# A nanobody against streptococcal lipoprotein BUG3

The starting design is a 120-residue nanobody that lays its CDR3 loop along an exposed strand of the *Streptococcus* lipoprotein BUG3. All structures and binding effects described here are computed, not measured, and may be mistaken.

Target: MVTPSTTKEDKEATKQKQITYLKEHEQEIVDFVKSKNSKIASIQVNWSDIRWGEAGNGTPQGGGEIIELYGGFNHIENSGWNVTIEIVNEMPDLKTMMLSNGFGVGGEVFE

Starting nanobody: EVQLVESGGGLVQAGGSLRLSCAASGFTSPPDRWTWYRQAPGKEREWVAAINRGGITNYADSVKGRFTISRDNSKNTVYLQMNSLKPEDTAVYYCNVKIDLSDNYSLHYWGQGTQVTVSS

Predicted starting complex, target first:
């Protein structure tokens, strides 16, 4: 078993690398989210609202680490969407991206 | 140790109904969101419905008006009432729980799934 060399600085560097990767692939993320609702014309990713996490019980869909992204749509104030992306070999695997909530505005469902 | 167990799946004719349950145990803090997903053979996993801690519900367009998500906090159980079932609803249905922690970190837990088959 490899002992991870994980200091606070190493973890932060890994997170920055993951963020940079996601930003470089922003158009793929935008296209994915837009495909989930035909009334969505534009997607705004909130790069200040990123959550890391893990699937804690080893299900077929979710062993390991994940990243969640959030944002708005159609430039509507208080609009919201979010997706989860699994981390494979320390990097986000965009093939695993899935919508993790419906589209909403101010806590109400957006058709 | 957190466990989620789905039940209530089965074979049903189109137009019929099923009620799925997701019973949870082992949580040390209340979930922030309960979510049902489904995955049909050869297709990607699809978000279906969610209910948050405050009782606010949200549904995918394909199931609105036919499916109802609800929960019973006294039993740590979430339900998906599925009415007017169509063959397109055939899938393995998965329960997911999200617990938000500090420092922008979240825990997710998945059940093993329950099969729903809708015959025409």
């Amino acid at each position: 078993m490899v002992t991870p060399s994980t200091t606070k600085e190493d973890k932060e560097a890994t997170k920055q690398k993951q963020i940079t990767y996601l930003k470089e692939h922003e158009q793929e993320i935008v296209d994915f989210v837009k495909s989930k609702n035909s009334k969505i014309a534009s997607i705004q990713v909130n790069w200040s609202d990123i959550r890391w996490g893990e699937a804690g019980n080893g299900t077929p869909q979710g062993g390991g680490e994940i990243i969640e992204l959030y944002g708005g749509f159609n430039h509507i104030e208080n609009s919201g969407w979010n997706v989860t992306i699994e981390i494979v070999n320390e990097m986000p695997d965009l093939k695993t991206m899935m919508l993790s909530n419906g589209f909403g505005v101010g806590g109400e469902v957006f058709e | 140790e957190v466990q989620l167990v789905e039940s209530g799946g089965g074979l049903v004719q189109a137009g019929g109904s099923l009620r799925l349950s997701c019973a949870a145990s082992g949580f040390t803090s209340p979930p922030d969101r309960w979510t049902w997903y489904r995955q049909a053979p050869g297709k990607e996993r699809e978000w279906v419905a969610a209910i948050n801690r405050g009782g606010i519900t949200n549904y995918a367009d394909s199931v609105k008006g036919r499916f109802t998500i609800s929960r019973d906090n006294s039993k740590n159980t979430v339900y998906l009432q599925m009415n007017s079932l169509k063959p397109e609803d055939t899938a393995v249905y998965y329960c997911n729980v999200k617990i938000d922690l500090s420092d922008n970190y979240s825990l997710h837990y998945w059940g093993q799934g329950t099969q729903v088959t809708v015959s025409s």

Numbering is sequential along each chain, not by an antibody scheme, and residues are the nanobody's unless marked as the target's. CDR3 residues N104 to H108 pair, backbone to backbone, with target W52, E54 and G56, while K98 forms a salt bridge with target E68. R33, N58 and several framework residues cover a target loop running from M98 to G102. Each round mutates the template, the best design up to that point.

## CDR3 and the target strand

Round 1 combines I56V, L101F, Y105R and Y109G. Swapped into the template, they greatly impair predicted binding. No reliable complex emerges. Y105 and Y109 had rested against the target strand and the loop after it, so losing both rings may matter, but no mutation is isolated.

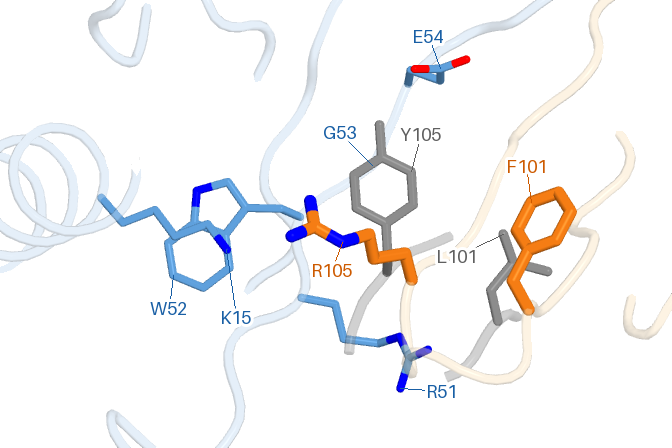
L101F and Y105R laid onto the template's pose near target R51 to E54, with old side chains gray, new ones orange and target residues blue. Dashes in these pictures mark polar contacts in a single prediction; a bond that most other predictions lack is treated as absent in the text.

In round 2, the N58R, L101D, S106L, L107Y variant is predicted to bind about as well as the template, which is retained. L106 keeps the strand pairing and adds contact with target R51 and E68, while R58 hydrogen-bonds to the backbone of target N101. Meanwhile, positions 101, 104 and 105 lose backbone bonds, so gains and losses may cancel.

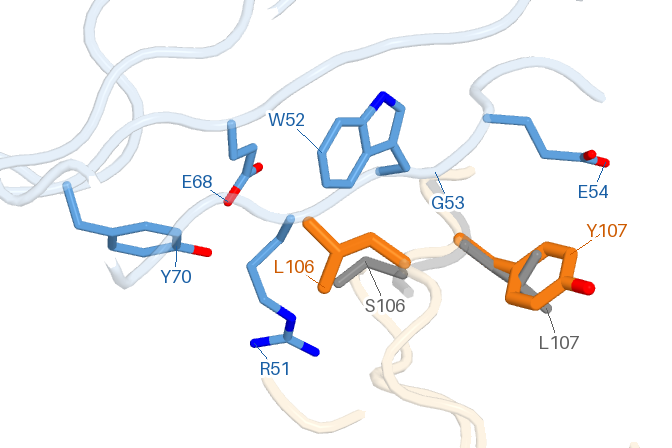
S106L and L107Y beside target R51 to E54, E68 and Y70.

In round 3, R33T, K98N, S106Y and L107R likely make a far looser binder. The model cannot place it with confidence. Among several possible causes, asparagine lacks the charge and reach with which K98 engaged target E68 and Y70.

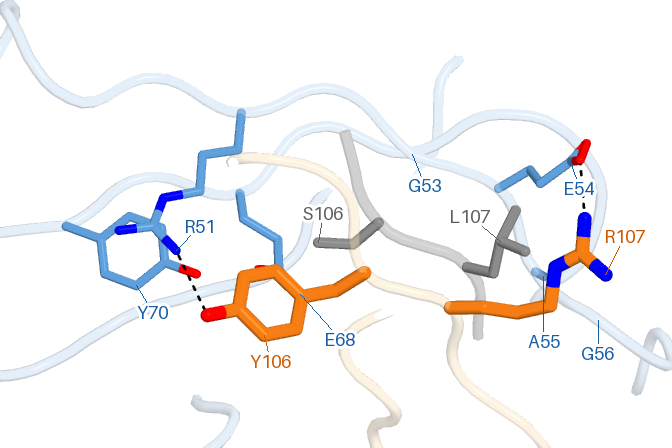
S106Y and L107R near target R51, G53 to G56, E68 and Y70.

Introduced alone in round 4, D100R severely impairs predicted binding. No dependable pose remains. D100 only grazes target R51, but reversing its charge plausibly sets two arginines against each other.

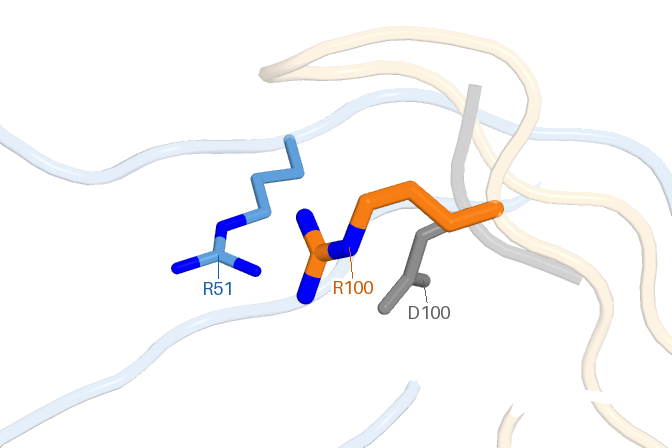
D100R beside target R51.

The round 5 variant, with N58T, I99L, L101I and L107I, is expected to bind far worse. T58 keeps contact with target V109 but not G102, and positions 101, 104 and 105 lose contacts with target R51. These modest shifts do not clearly explain so large a drop.

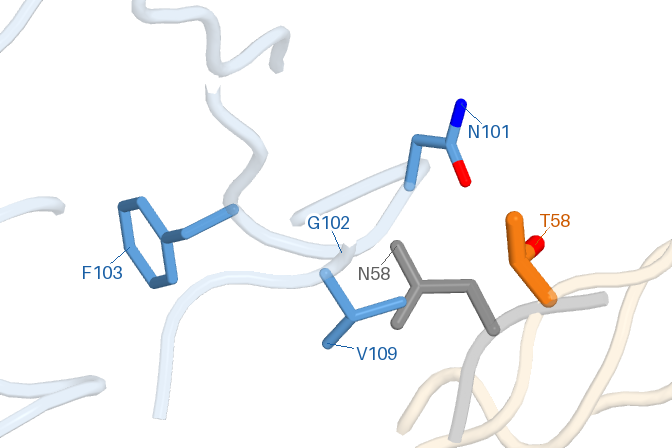
N58T near target N101 to F103 and V109.

In round 6, Y105V likely makes the nanobody much looser. It leaves no trustworthy pose. The tyrosine lay across target W52, G53 and E54 and hydrogen-bonded to E54; a short, nonpolar valine presumably supplies neither the coverage nor that bond.

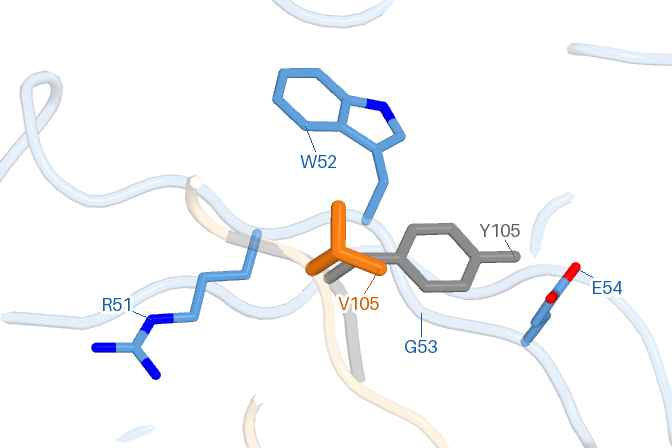
Y105V beside target R51 to E54.

Round 7 introduces Y109G alone, which impairs predicted binding. Contact with target G56 and N57 disappears, as does the bond from H108 to target E68, though W110 gains contact with target G58. Glycine removes the ring and may also loosen the backbone at the end of CDR3.

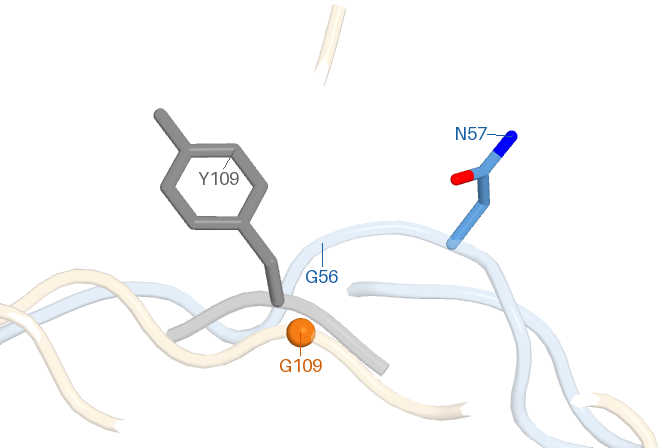
Y109G beside target G56 and N57.

## CDR1 and the target's surface loop

The round 8 variant carries T35R in CDR1 with N104E, L107H and Y109V, and is predicted to bind far worse. Its placement is unresolved. A long arginine might crowd target S100, which T35 only brushed, but the CDR3 mutations could equally be responsible.

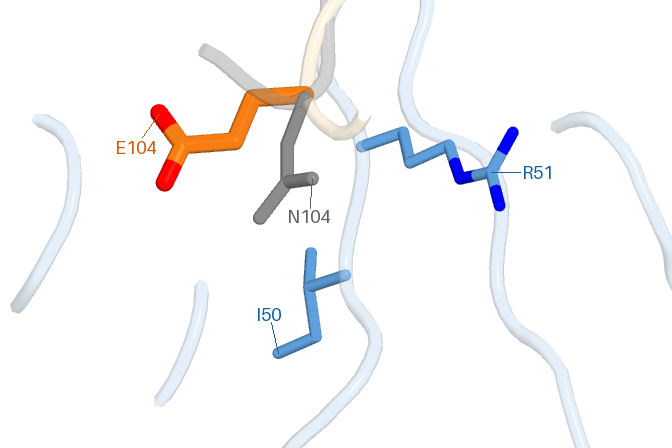
N104E near target I50 and R51.

In round 9, R33Q likely makes a tighter binder, and it enters the template. Glutamine keeps arginine's bond to the backbone of target S100 and adds one to target N101. A neutral amide, able both to donate and to accept hydrogen bonds, seems suited to this polar loop. Elsewhere, D100 forms a salt bridge with target R51 and Y94 meets target P60.

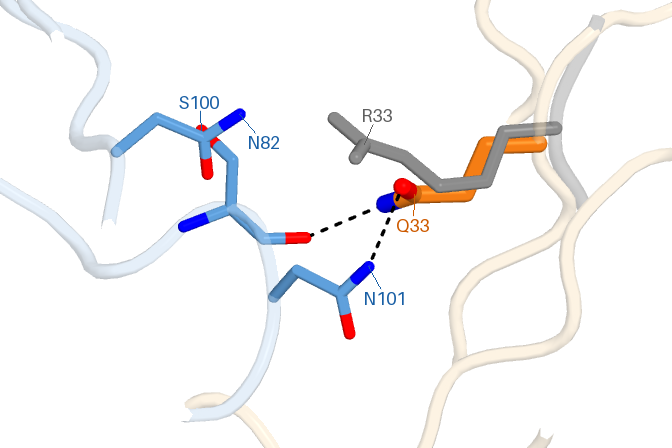
R33Q near target N82, S100 and N101.

## CDR3 around target R51 and E54

Swapped into the new template in round 10, L107H impairs predicted binding. Histidine still touches target E54, as leucine did, and H108 gains contact with target A55, but Y105 no longer rests against E54. The cost may lie in disturbing that tyrosine.

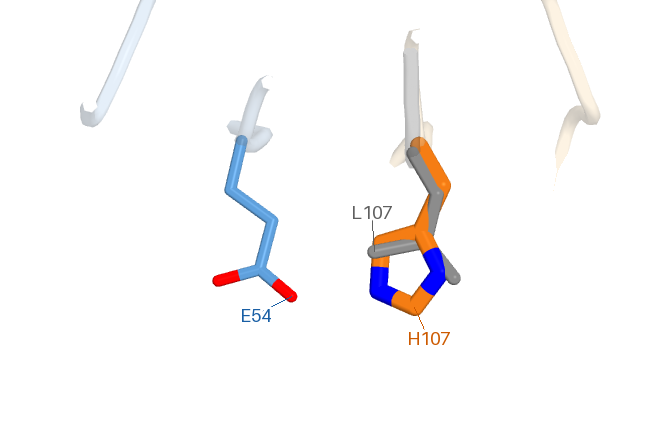
L107H beside target E54.

The L107P variant of round 11 is expected to bind far worse. No convincing complex forms. Position 107 lies between residues that pair with the target backbone, and proline's constrained ring probably distorts this stretch.

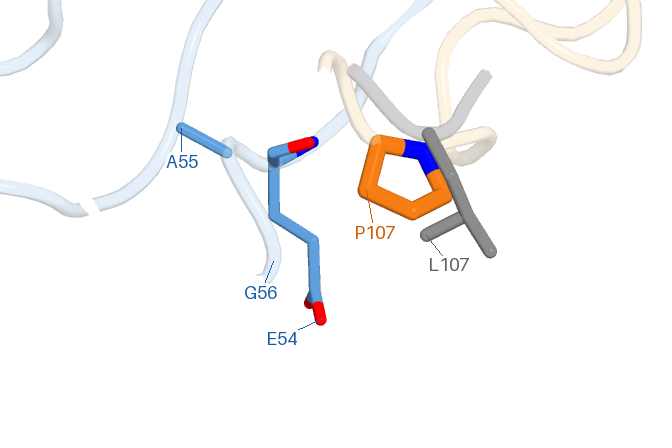
L107P laid onto the template's pose near target E54 to G56.

In round 12, I56N, L101W, N104Q and L107H likely give a much looser binder. N56 gains a bond to the backbone of target G107, and K64 a salt bridge with target E111. However, positions 101 and 104 lose contact with target R51, Y105 loses its packing against target E54, and Y109 leaves target G56. The peripheral gains apparently cannot offset these losses.

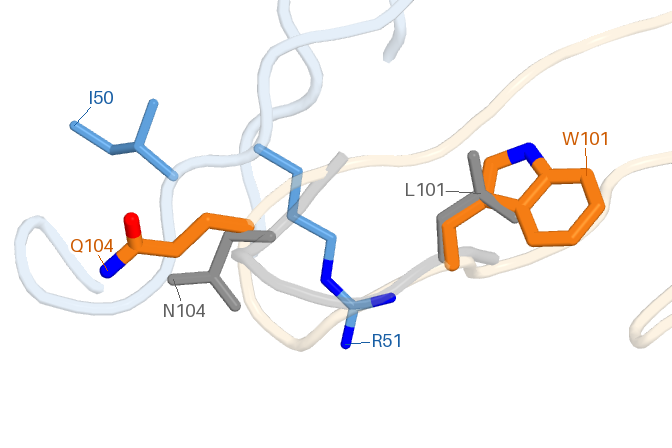
N104Q and L101W near target I50 and R51.

Round 13 isolates L101W, which greatly impairs predicted binding. The backbone bond to target R51 passes from position 101 to D103, and N104 stops leaning on that arginine. L101D lost the same bond in round 2 without a net penalty, so the indole's bulk may be the greater problem.

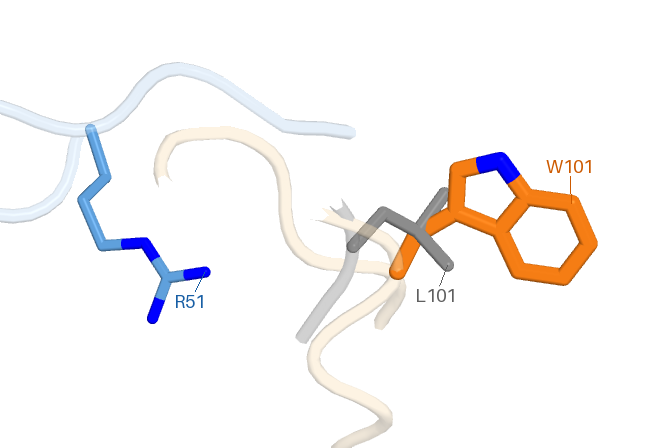
L101W beside target R51.

In round 14, the T35V, N104Y, Y105T, Y109H variant is predicted to bind far worse. It finds no credible pose. Putting a short, branched residue at 105 recalls round 6, although the other mutations may contribute.

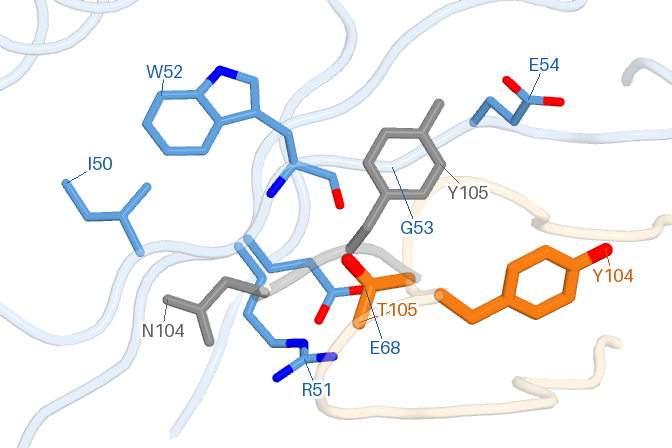
Y105T and N104Y laid onto the template's pose near target I50 to E54 and E68.

## CDR3 and the face of the target sheet

In round 15, H108W likely makes a tighter binder, and it joins R33Q in the template. Tryptophan keeps the backbone pairing with target E54 and G56 and spreads over target I66, E68 and T84. This broader coverage appears to outweigh the loss of histidine's bond to target E68 and of Y94's contact with target P60.

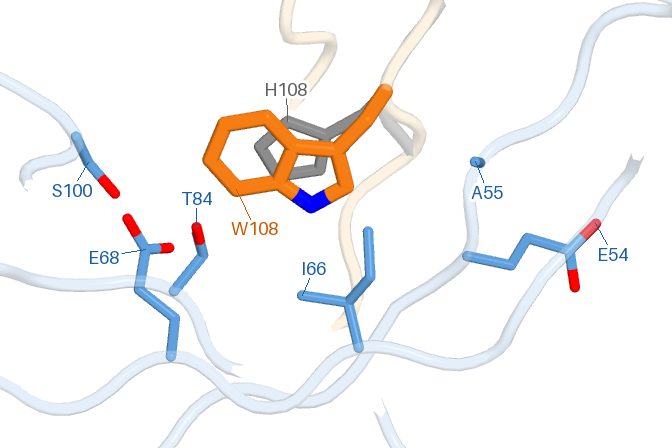
H108W near target E54, A55, I66, E68, T84 and S100.

Swapped in together in round 16, T57A, I99Y, D103R and L107V improve predicted binding and are kept. The backbones of S102 and R103 now bond to target R51 in place of those of L101 and Y105. V107 still touches target E54, A57 only skims target V109, and Y99 makes no persistent contact. Valine's preference for strands could help, but the contacts do not single out a cause.

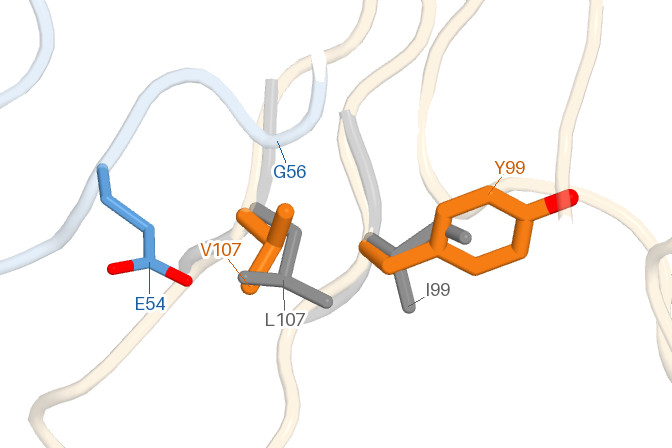
L107V and I99Y with target E54 and G56.

## What the target asks of a binder

The best design carries R33Q, T57A, I99Y, D103R, L107V and H108W. It has a confidently modelled interface and is predicted to bind far better than the starting nanobody.

Final nanobody: EVQLVESGGGLVQAGGSLRLSCAASGFTSPPDQWTWYRQAPGKEREWVAAINRGGIANYADSVKGRFTISRDNSKNTVYLQMNSLKPEDTAVYYCNVKYDLSRNYSVWYWGQGTQVTVSS

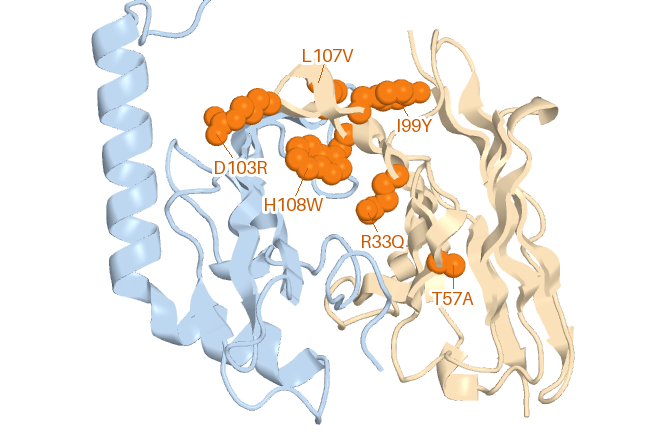
The final complex, with the target pale blue, the nanobody pale orange and the mutated side chains as orange spheres.

The predictions favor a CDR3 that pairs with the target strand through the backbones of positions 104, 106 and 108. Large aromatics suit the adjoining surfaces: tyrosine at 105 over target W52 to E54, tryptophan at 108 over target I66, E68 and T84, and tyrosine at 109 against target G56 and N57. The best design also keeps complementary charges, with D100 facing target R51 and K98 facing target E68, although K98 is never tested alone.

At the target's M98 to G102 loop, glutamine is favored over arginine at 33, while Y37, R45, W47 and W110 supply framework contacts whose importance is untested. Position 107 accommodates leucine or, alongside other mutations, valine. The predictions argue against proline or histidine there, and against arginine at 100, tryptophan at 101, valine at 105 and glycine at 109.